# Side-chain changes in a nanobody against a bacterial THUMP domain

The site on the THUMP domain of Pseudomonas aeruginosa tRNA sulfurtransferase posed a mixed chemical problem. Aromatic rings lay among acidic and basic side chains, across helices and their neighbouring loops. A binder had to cover the nonpolar surface while leaving the charged groups and exposed backbone with either water or a polar partner.

All structures and binding effects described here were estimated by computation, and only experiments could confirm them.

Target sequence: REMIERLTCTPGIGHFLEVHEYPLGDFDDILAKCKAHFGDQLAGKTFAVRCKRAGKHAFTSMEVERYVGSGLRRECGAAGIDLKQPEVEVRMEIRLDRLFVIHRQ

Starting nanobody (VHH) sequence: QVQLVESGGGLVQPGGSLRLSCAASGFTFRISFLIWVRQAPGKGPEWIAYIPLYGAMIRDDSTKGRFTISRDNAKNTLYLQMTSLKPEDTALYYCARLNMGTTEIDYRGPGTQVTVSS

In silico complex, binder last:
């Protein structure tokens, strides 16, 4: 904990990433996790959902990005989706049967 | 509890058509990934068709465009439309749900028999 604070105070280091790991649930569960971590940041902002995958899944990264993006836009008061220069990047990785929500502090 | 119940099978002549239905309950159908599988006597199971979340049908090449998969999320029902049926299409047809993280079948129905014969 003190080591993390010292690293954040080092010149040239801006932020640390927090990674929250969950069992992979259905798409409604994935959306709920993303709302919990990003929902307050999205009001009035443009955003993009980025999903990386490792392993074999019944779905594609695009399906996850589309489903989650649509839900966040509908439910969190976002200004819209901007795939090129989003103000907020909603990042996740799905590896095998695990979901990693990646949040910048 | 998860249930998948197929219907619409039966005896049909070569060249005929059938529409199979799979009624689903006990899970959130609209965000689930479902397939049709057939198993002929003495053979292993064969994946026929897969339906993704956003409407596009994935076709197994063994049916050569004669079969179409669809879903009706309002009715929690998966369909398999079969046309130009041939004797080699004779099999037990069942629907199944895929585990999202492994692509293995985690639940299947009891199936409906399709018999194509003169």
């Amino acid at each position: 904990r003190e080591m993390i604070e010292r690293l954040t105070c080092t010149p040239g280091i801006g932020h640390f990433l927090e990674v929250h790991e969950y069992p992979l649930g259905d798409f409604d569960d994935i959306l709920a996790k993303c709302k919990a971590h990003f929902g307050d940041q999205l009001a009035g902002k443009t955003f993009a959902v980025r999903c990386k995958r490792a392993g074999k899944h019944a779905f594609t990264s695009m399906e996850v990005e589309r489903y989650v993006g649509s839900g966040l836009r509908r439910e969190c008061g976002a200004a819209g989706i901007d795939l090129k220069q989003p103000e907020v990047e909603v990042r996740m990785e799905i590896r095998l049967d695990r979901l990693f929500v990646i949040h910048r502090q | 509890q998860v249930q998948l119940v197929e219907s619409g099978g039966g005896l049909v002549q070569p060249g005929g058509s059938l529409r199979l239905s799979c009624a689903a309950s006990g899970f959130t159908f609209r965000i689930s990934f479902l397939i049709w599988v057939r198993q002929a006597p003495g053979k292993g199971p064969e994946w026929i068709a897969y339906i993704p979340l956003y409407g596009a049908m994935i076709r197994d090449d063994s049916t050569k465009g004669r079969f179409t998969i669809s879903r009706d999320n309002a009715k929690n029902t998966l369909y398999l439309q079969m046309t130009s049926l041939k004797p080699e299409d004779t099999a037990l047809y069942y629907c199944a749900r895929l585990n999202m993280g492994t692509t293995e079948i985690d639940y299947r129905g009891p199936g409906t028999q399709v018999t194509v014969s003169s």

Residues were numbered sequentially along each chain, without an antibody numbering scheme. In the starting model, binder R30 in CDR1 formed a salt bridge with target D28 and a hydrogen bond to target Y67. Binder I31, F33, L53 and M100 gathered around target F27, while binder Y54 lay against a helix and CDR3 met the target loop from K56 to F59. Each candidate was compared with the parent, meaning the best design up to that point.

## 1. Y to D at position 54

Changing Y to D at position 54 in CDR2 was predicted to weaken binding greatly. The tyrosine had rested against target E63, R66 and Y67 and hydrogen-bonded to the Y67 backbone. The candidate could not be placed reliably on the target. Aspartate removed the ring and would have put a negative charge near E63, and either could have been costly.

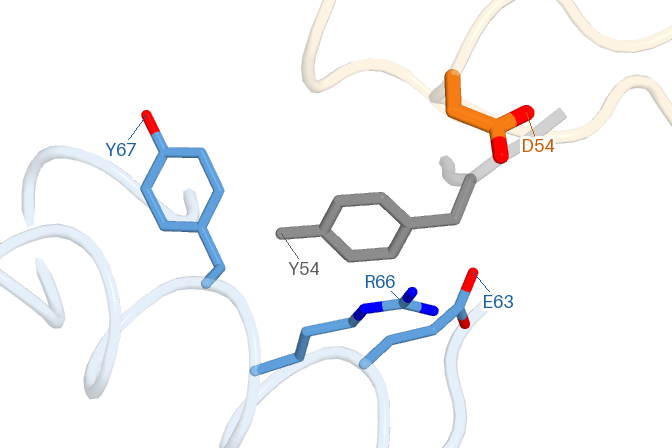
Y to D at position 54, overlaid on the parent's pose near target E63, R66 and Y67, with the old side chain gray, the new one orange and target residues blue. In every panel, a dashed line is a polar contact in that particular model; some don't hold up in repeat predictions, and the text doesn't count them.

## 2. T to W at position 102

T to W at position 102 in CDR3 was predicted to impair binding severely. The threonine had only grazed target K56, yet with tryptophan no dependable binding mode emerged. So little contact was at stake that the bulky indole may instead have crowded the interface or disturbed the loop.

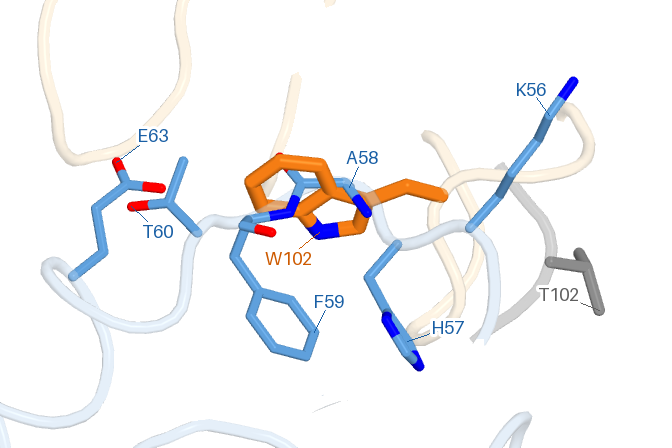
T to W at position 102, overlaid on the parent's pose beside target K56 through T60 and E63.

## 3. F to A at position 33

A large loss of binding was predicted for F to A at position 33 in CDR1. The phenyl ring had contacted target F27, A58 and F59, spanning helix and loop, and the alanine candidate had no trustworthy pose. A methyl group probably left too much of this nonpolar patch uncovered.

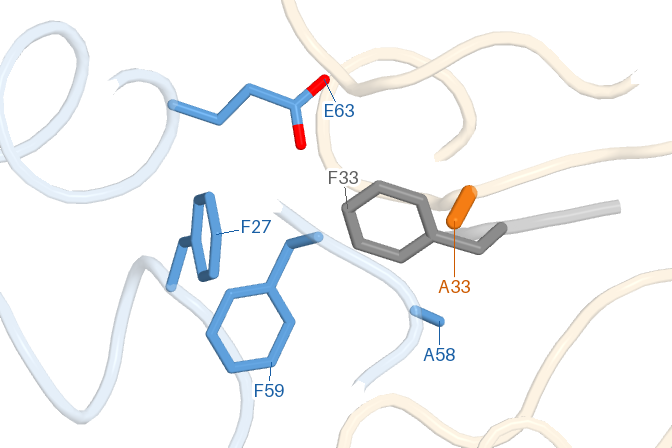
F to A at position 33, with target F27, A58, F59 and E63.

## 4. I to T at position 31

Changing I to T at position 31 in CDR1 was predicted to weaken binding sharply. Isoleucine had fitted against target D26, F27, D28 and Y67, whereas the candidate's placement was uncertain. Threonine kept the branched shape but was smaller and more polar, likely a poorer match for the two aromatic rings.

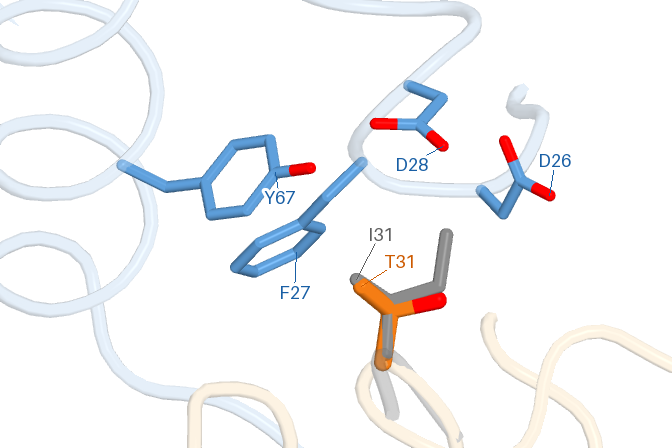
I to T at position 31, overlaid on the parent's pose among target D26, F27, D28 and Y67.

## 5. P to G at position 52

P to G at position 52 in CDR2 was predicted to strengthen binding greatly, and this candidate became the parent. Both residues made only glancing contact with target E63, but binder F33 gained a contact with that glutamate. The benefit therefore seemed indirect. Proline restricts the backbone and glycine frees it, which may have let neighbouring residues settle more favorably.

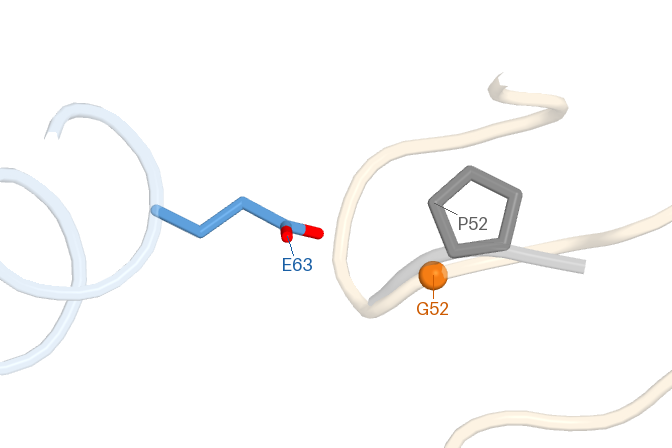
P to G at position 52, beside target E63.

## 6. Y to T at position 54

Binding was predicted to be much weaker with Y to T at position 54. In the new parent, tyrosine still lay against target E63 and R66 and bonded to the Y67 backbone. Threonine yielded no reliable complex. Although it also carried a hydroxyl, it was probably too short to reach the same partner or cover the same surface.

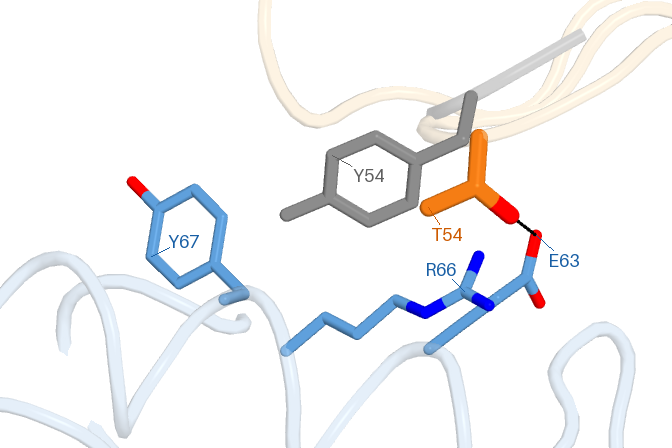
Y to T at position 54, with target E63, R66 and Y67.

## 7. Y to P at position 54

Y to P at position 54 was predicted to impair binding heavily, and the model gave no convincing placement. Proline offered neither an aromatic face for target E63 and R66 nor a hydroxyl for the Y67 backbone. Its constrained backbone may also have distorted CDR2.

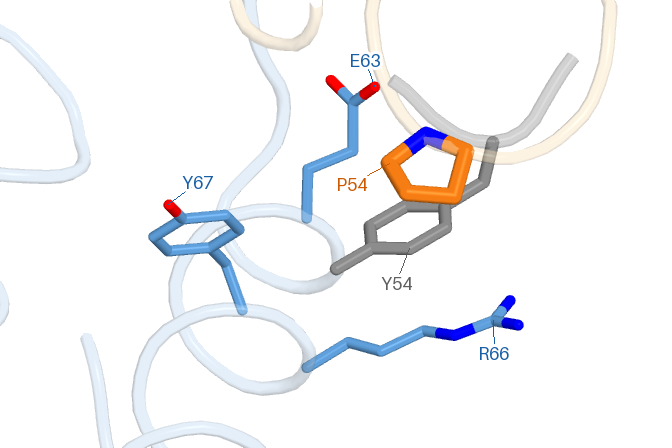
Y to P at position 54, overlaid on the parent's pose near target E63, R66 and Y67.

## 8. T to A at position 103

Changing T to A at position 103 in CDR3 was predicted to improve binding and was carried forward. In the parent, threonine had leaned on target H57 alone, while alanine contacted K56, H57 and A58. The smaller side chain plausibly allowed a closer approach to this target loop, with no hydroxyl to strip of water.

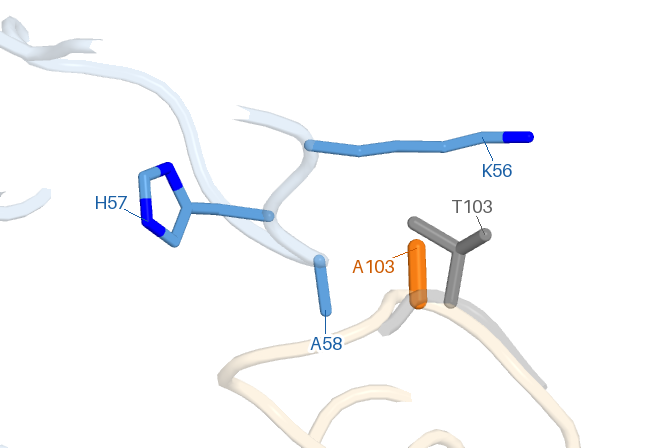
T to A at position 103, with target K56, H57 and A58.

## 9. Y to I at position 54

Y to I at position 54 was predicted to weaken binding substantially. Isoleucine sat against target M62 and E63, and its backbone hydrogen-bonded to E63. Gone were tyrosine's contact with R66 and its bond to the Y67 backbone. Hydrophobic bulk alone apparently could not replace a long aromatic side chain with a polar tip.

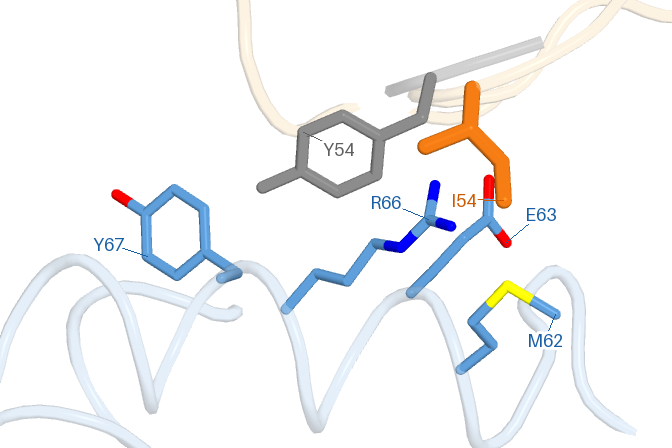
Y to I at position 54, with target M62, E63, R66 and Y67.

## 10. L to M at position 53

Weaker binding was predicted for L to M at position 53 in CDR2. Methionine preserved leucine's contacts with target F27 and Y67, but the hydrogen bond from the binder backbone to target E63 disappeared. The branched leucine may have held this stretch in position better than the more flexible methionine.

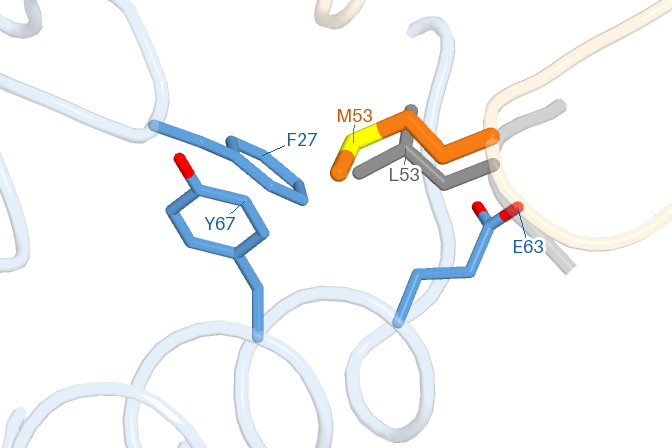
L to M at position 53, with target F27, E63 and Y67.

## 11. T to E at position 102

T to E at position 102 was predicted to impair binding greatly. Like threonine, glutamate merely brushed target K56, forming no salt bridge, and binder I31 lost its contact with target F27. A nearby lysine was evidently not enough to reward an added acid. Together with the tryptophan result, this suggested that the small threonine supported the fit of CDR3, though the local contacts did not explain the size of the loss.

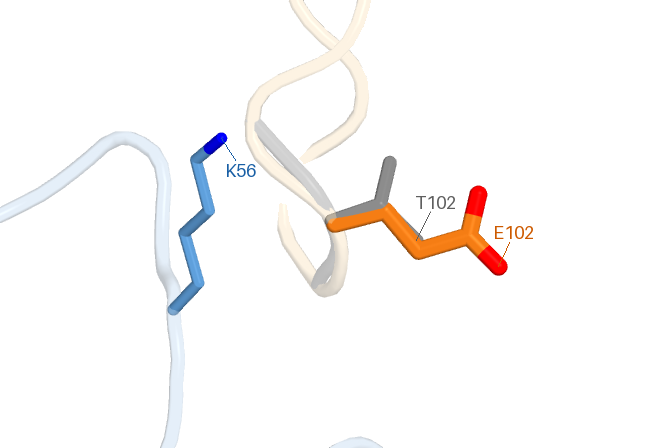
T to E at position 102, beside target K56.

## 12. L to R at position 98

L to R at position 98 in CDR3 was predicted to strengthen binding, and the candidate became the parent, retaining G52 and A103. Both leucine and arginine rested against target A58, so the contacts left the gain unexplained. Arginine's aliphatic stem may have preserved the packing while its charged end suited the surrounding water.

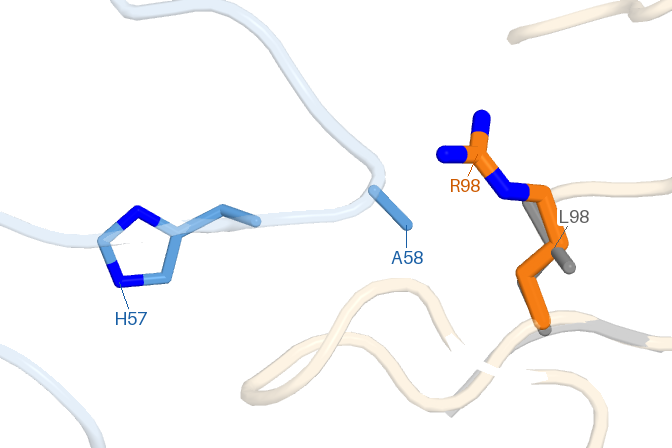
L to R at position 98, with target H57 and A58.

## 13. I to T at position 31

Applied to the current parent, I to T at position 31 was predicted to weaken binding. Threonine kept contact with target F27 and Y67 and hydrogen-bonded to D26, while binder Y54 gained packing against target Y67. These additions apparently did not repay isoleucine's fuller coverage, which had included target D28. The penalty was milder than in candidate 4, suggesting that the intervening changes made the interface more tolerant.

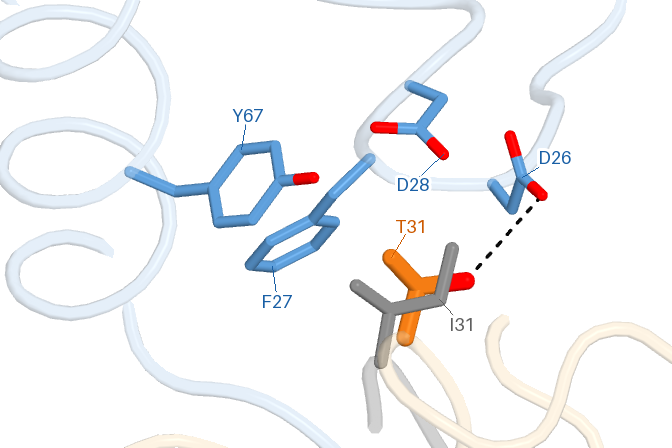
I to T at position 31, with target D26, F27, D28 and Y67.

## 14. G to Y at position 52

Changing G to Y at position 52 was predicted to impair binding severely. Tyrosine pressed against target E63, which glycine had scarcely reached, so more contact did not mean a better design. With glycine favored over both proline and tyrosine, this position seemed to need free space or backbone freedom.

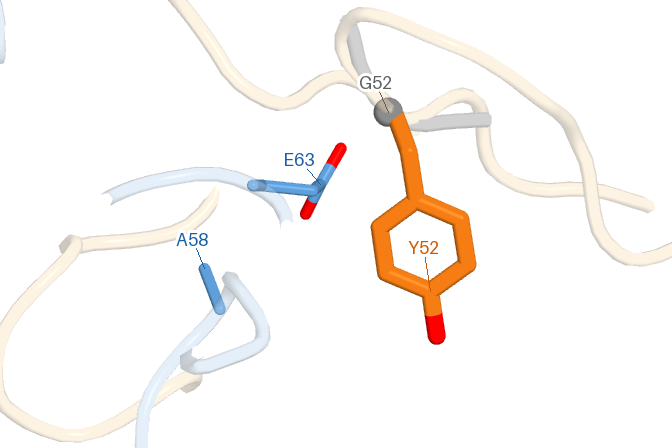
G to Y at position 52, with target A58 and E63.

## 15. F to A at position 33

F to A at position 33 was again predicted to weaken binding greatly, this time in the current parent. Alanine retained contact with target A58 but lost F27 and F59, and binder M100 lost its packing against target D26. This supported the inference that the phenyl ring was needed to reach the target's aromatic pair.

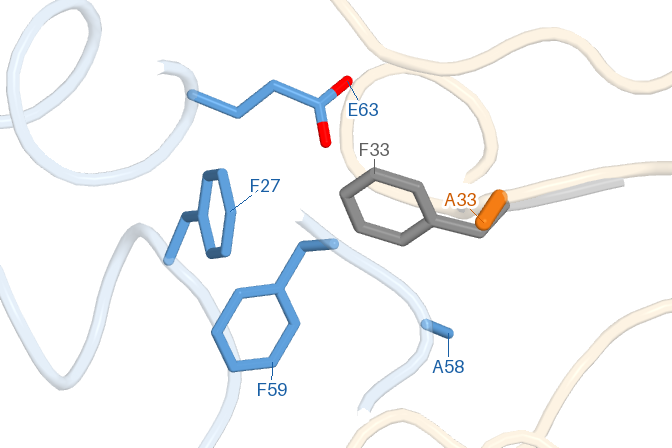
F to A at position 33, with target F27, A58, F59 and E63.

## 16. I to N at position 31

Much weaker binding was predicted for I to N at position 31. Asparagine formed hydrogen bonds to target D28 and Y67 in place of isoleucine's packing against D26, F27, D28 and Y67. Such bonds must compete with water, and here they seemed a poor exchange for nonpolar contact. Threonine, which kept the aromatic contacts, had cost less in the same parent.

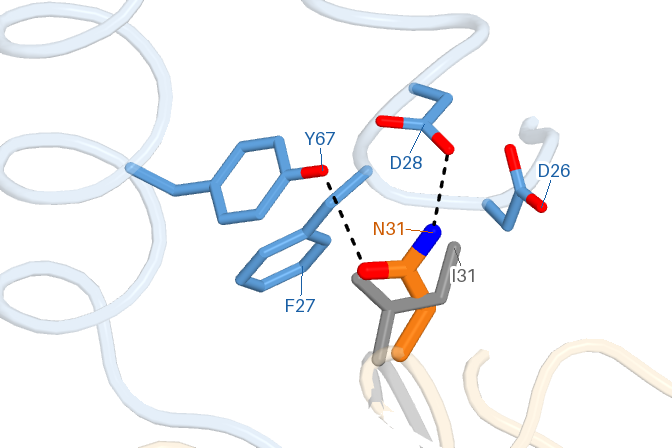
I to N at position 31, with target D26, F27, D28 and Y67.

## 17. F to T at position 33

F to T at position 33 was predicted to impair binding sharply. Threonine touched target A58 and hydrogen-bonded to its backbone but, like alanine, gave up F27 and F59. The new polar bond apparently could not make up for the missing ring.

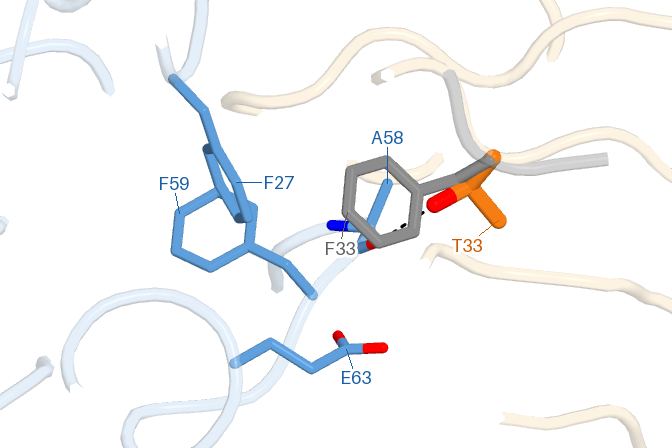
F to T at position 33, with target F27, A58, F59 and E63.

## 18. A to G at position 103

A to G at position 103 was predicted to leave binding essentially unchanged, and the parent was kept. Alanine lay against target K56 and H57 in this parent, whereas glycine only skimmed K56, H57 and A58. The methyl group thus seemed to contribute little, and the earlier gain probably came from removing threonine's bulk or hydroxyl.

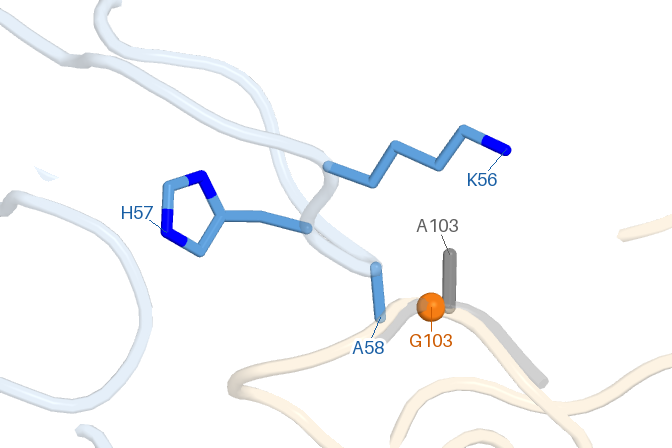
A to G at position 103, with target K56, H57 and A58.

## The final design and the target's preferences

Candidate 12 ranked highest and was predicted to bind far more strongly than the start, with a confidently modelled interface. It combined P to G at position 52, L to R at position 98 and T to A at position 103.

Final sequence: QVQLVESGGGLVQPGGSLRLSCAASGFTFRISFLIWVRQAPGKGPEWIAYIGLYGAMIRDDSTKGRFTISRDNAKNTLYLQMTSLKPEDTALYYCARRNMGTAEIDYRGPGTQVTVSS

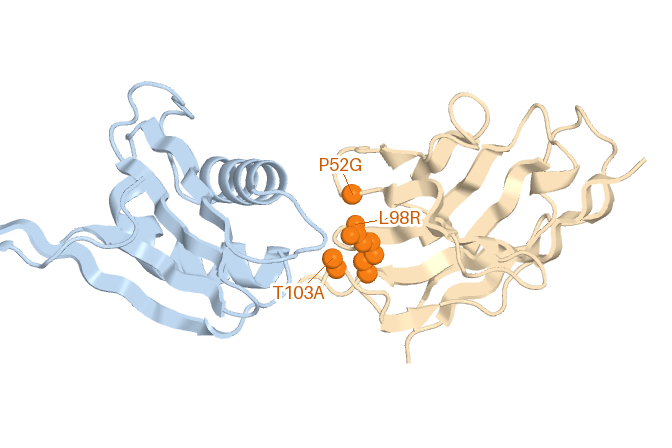
The final complex, with the target pale blue, the binder pale orange and the side chains that differ from the start as orange spheres.

The predictions favored a binder that covered target F27, F59 and Y67 with well-fitted nonpolar side chains: isoleucine at 31, phenylalanine at 33 and leucine at 53. At binder position 54 they favored tyrosine, with its ring against target E63 and R66 and a hydrogen bond to the Y67 backbone. Binder R30 supplied the salt bridge to target D28, and binder M100 contacted target D26, F27 and F59 while pairing backbones with A58, although neither position was varied.

Around this core, the models preferred glycine at binder position 52, alanine or glycine at 103, arginine over leucine at 98, and threonine at 102. They disfavored removing the rings at 33 and 54, trading nonpolar packing for hydrogen bonds at 31 and 33, placing a rigid or bulky residue at 52, and introducing a large or acidic side chain at 102.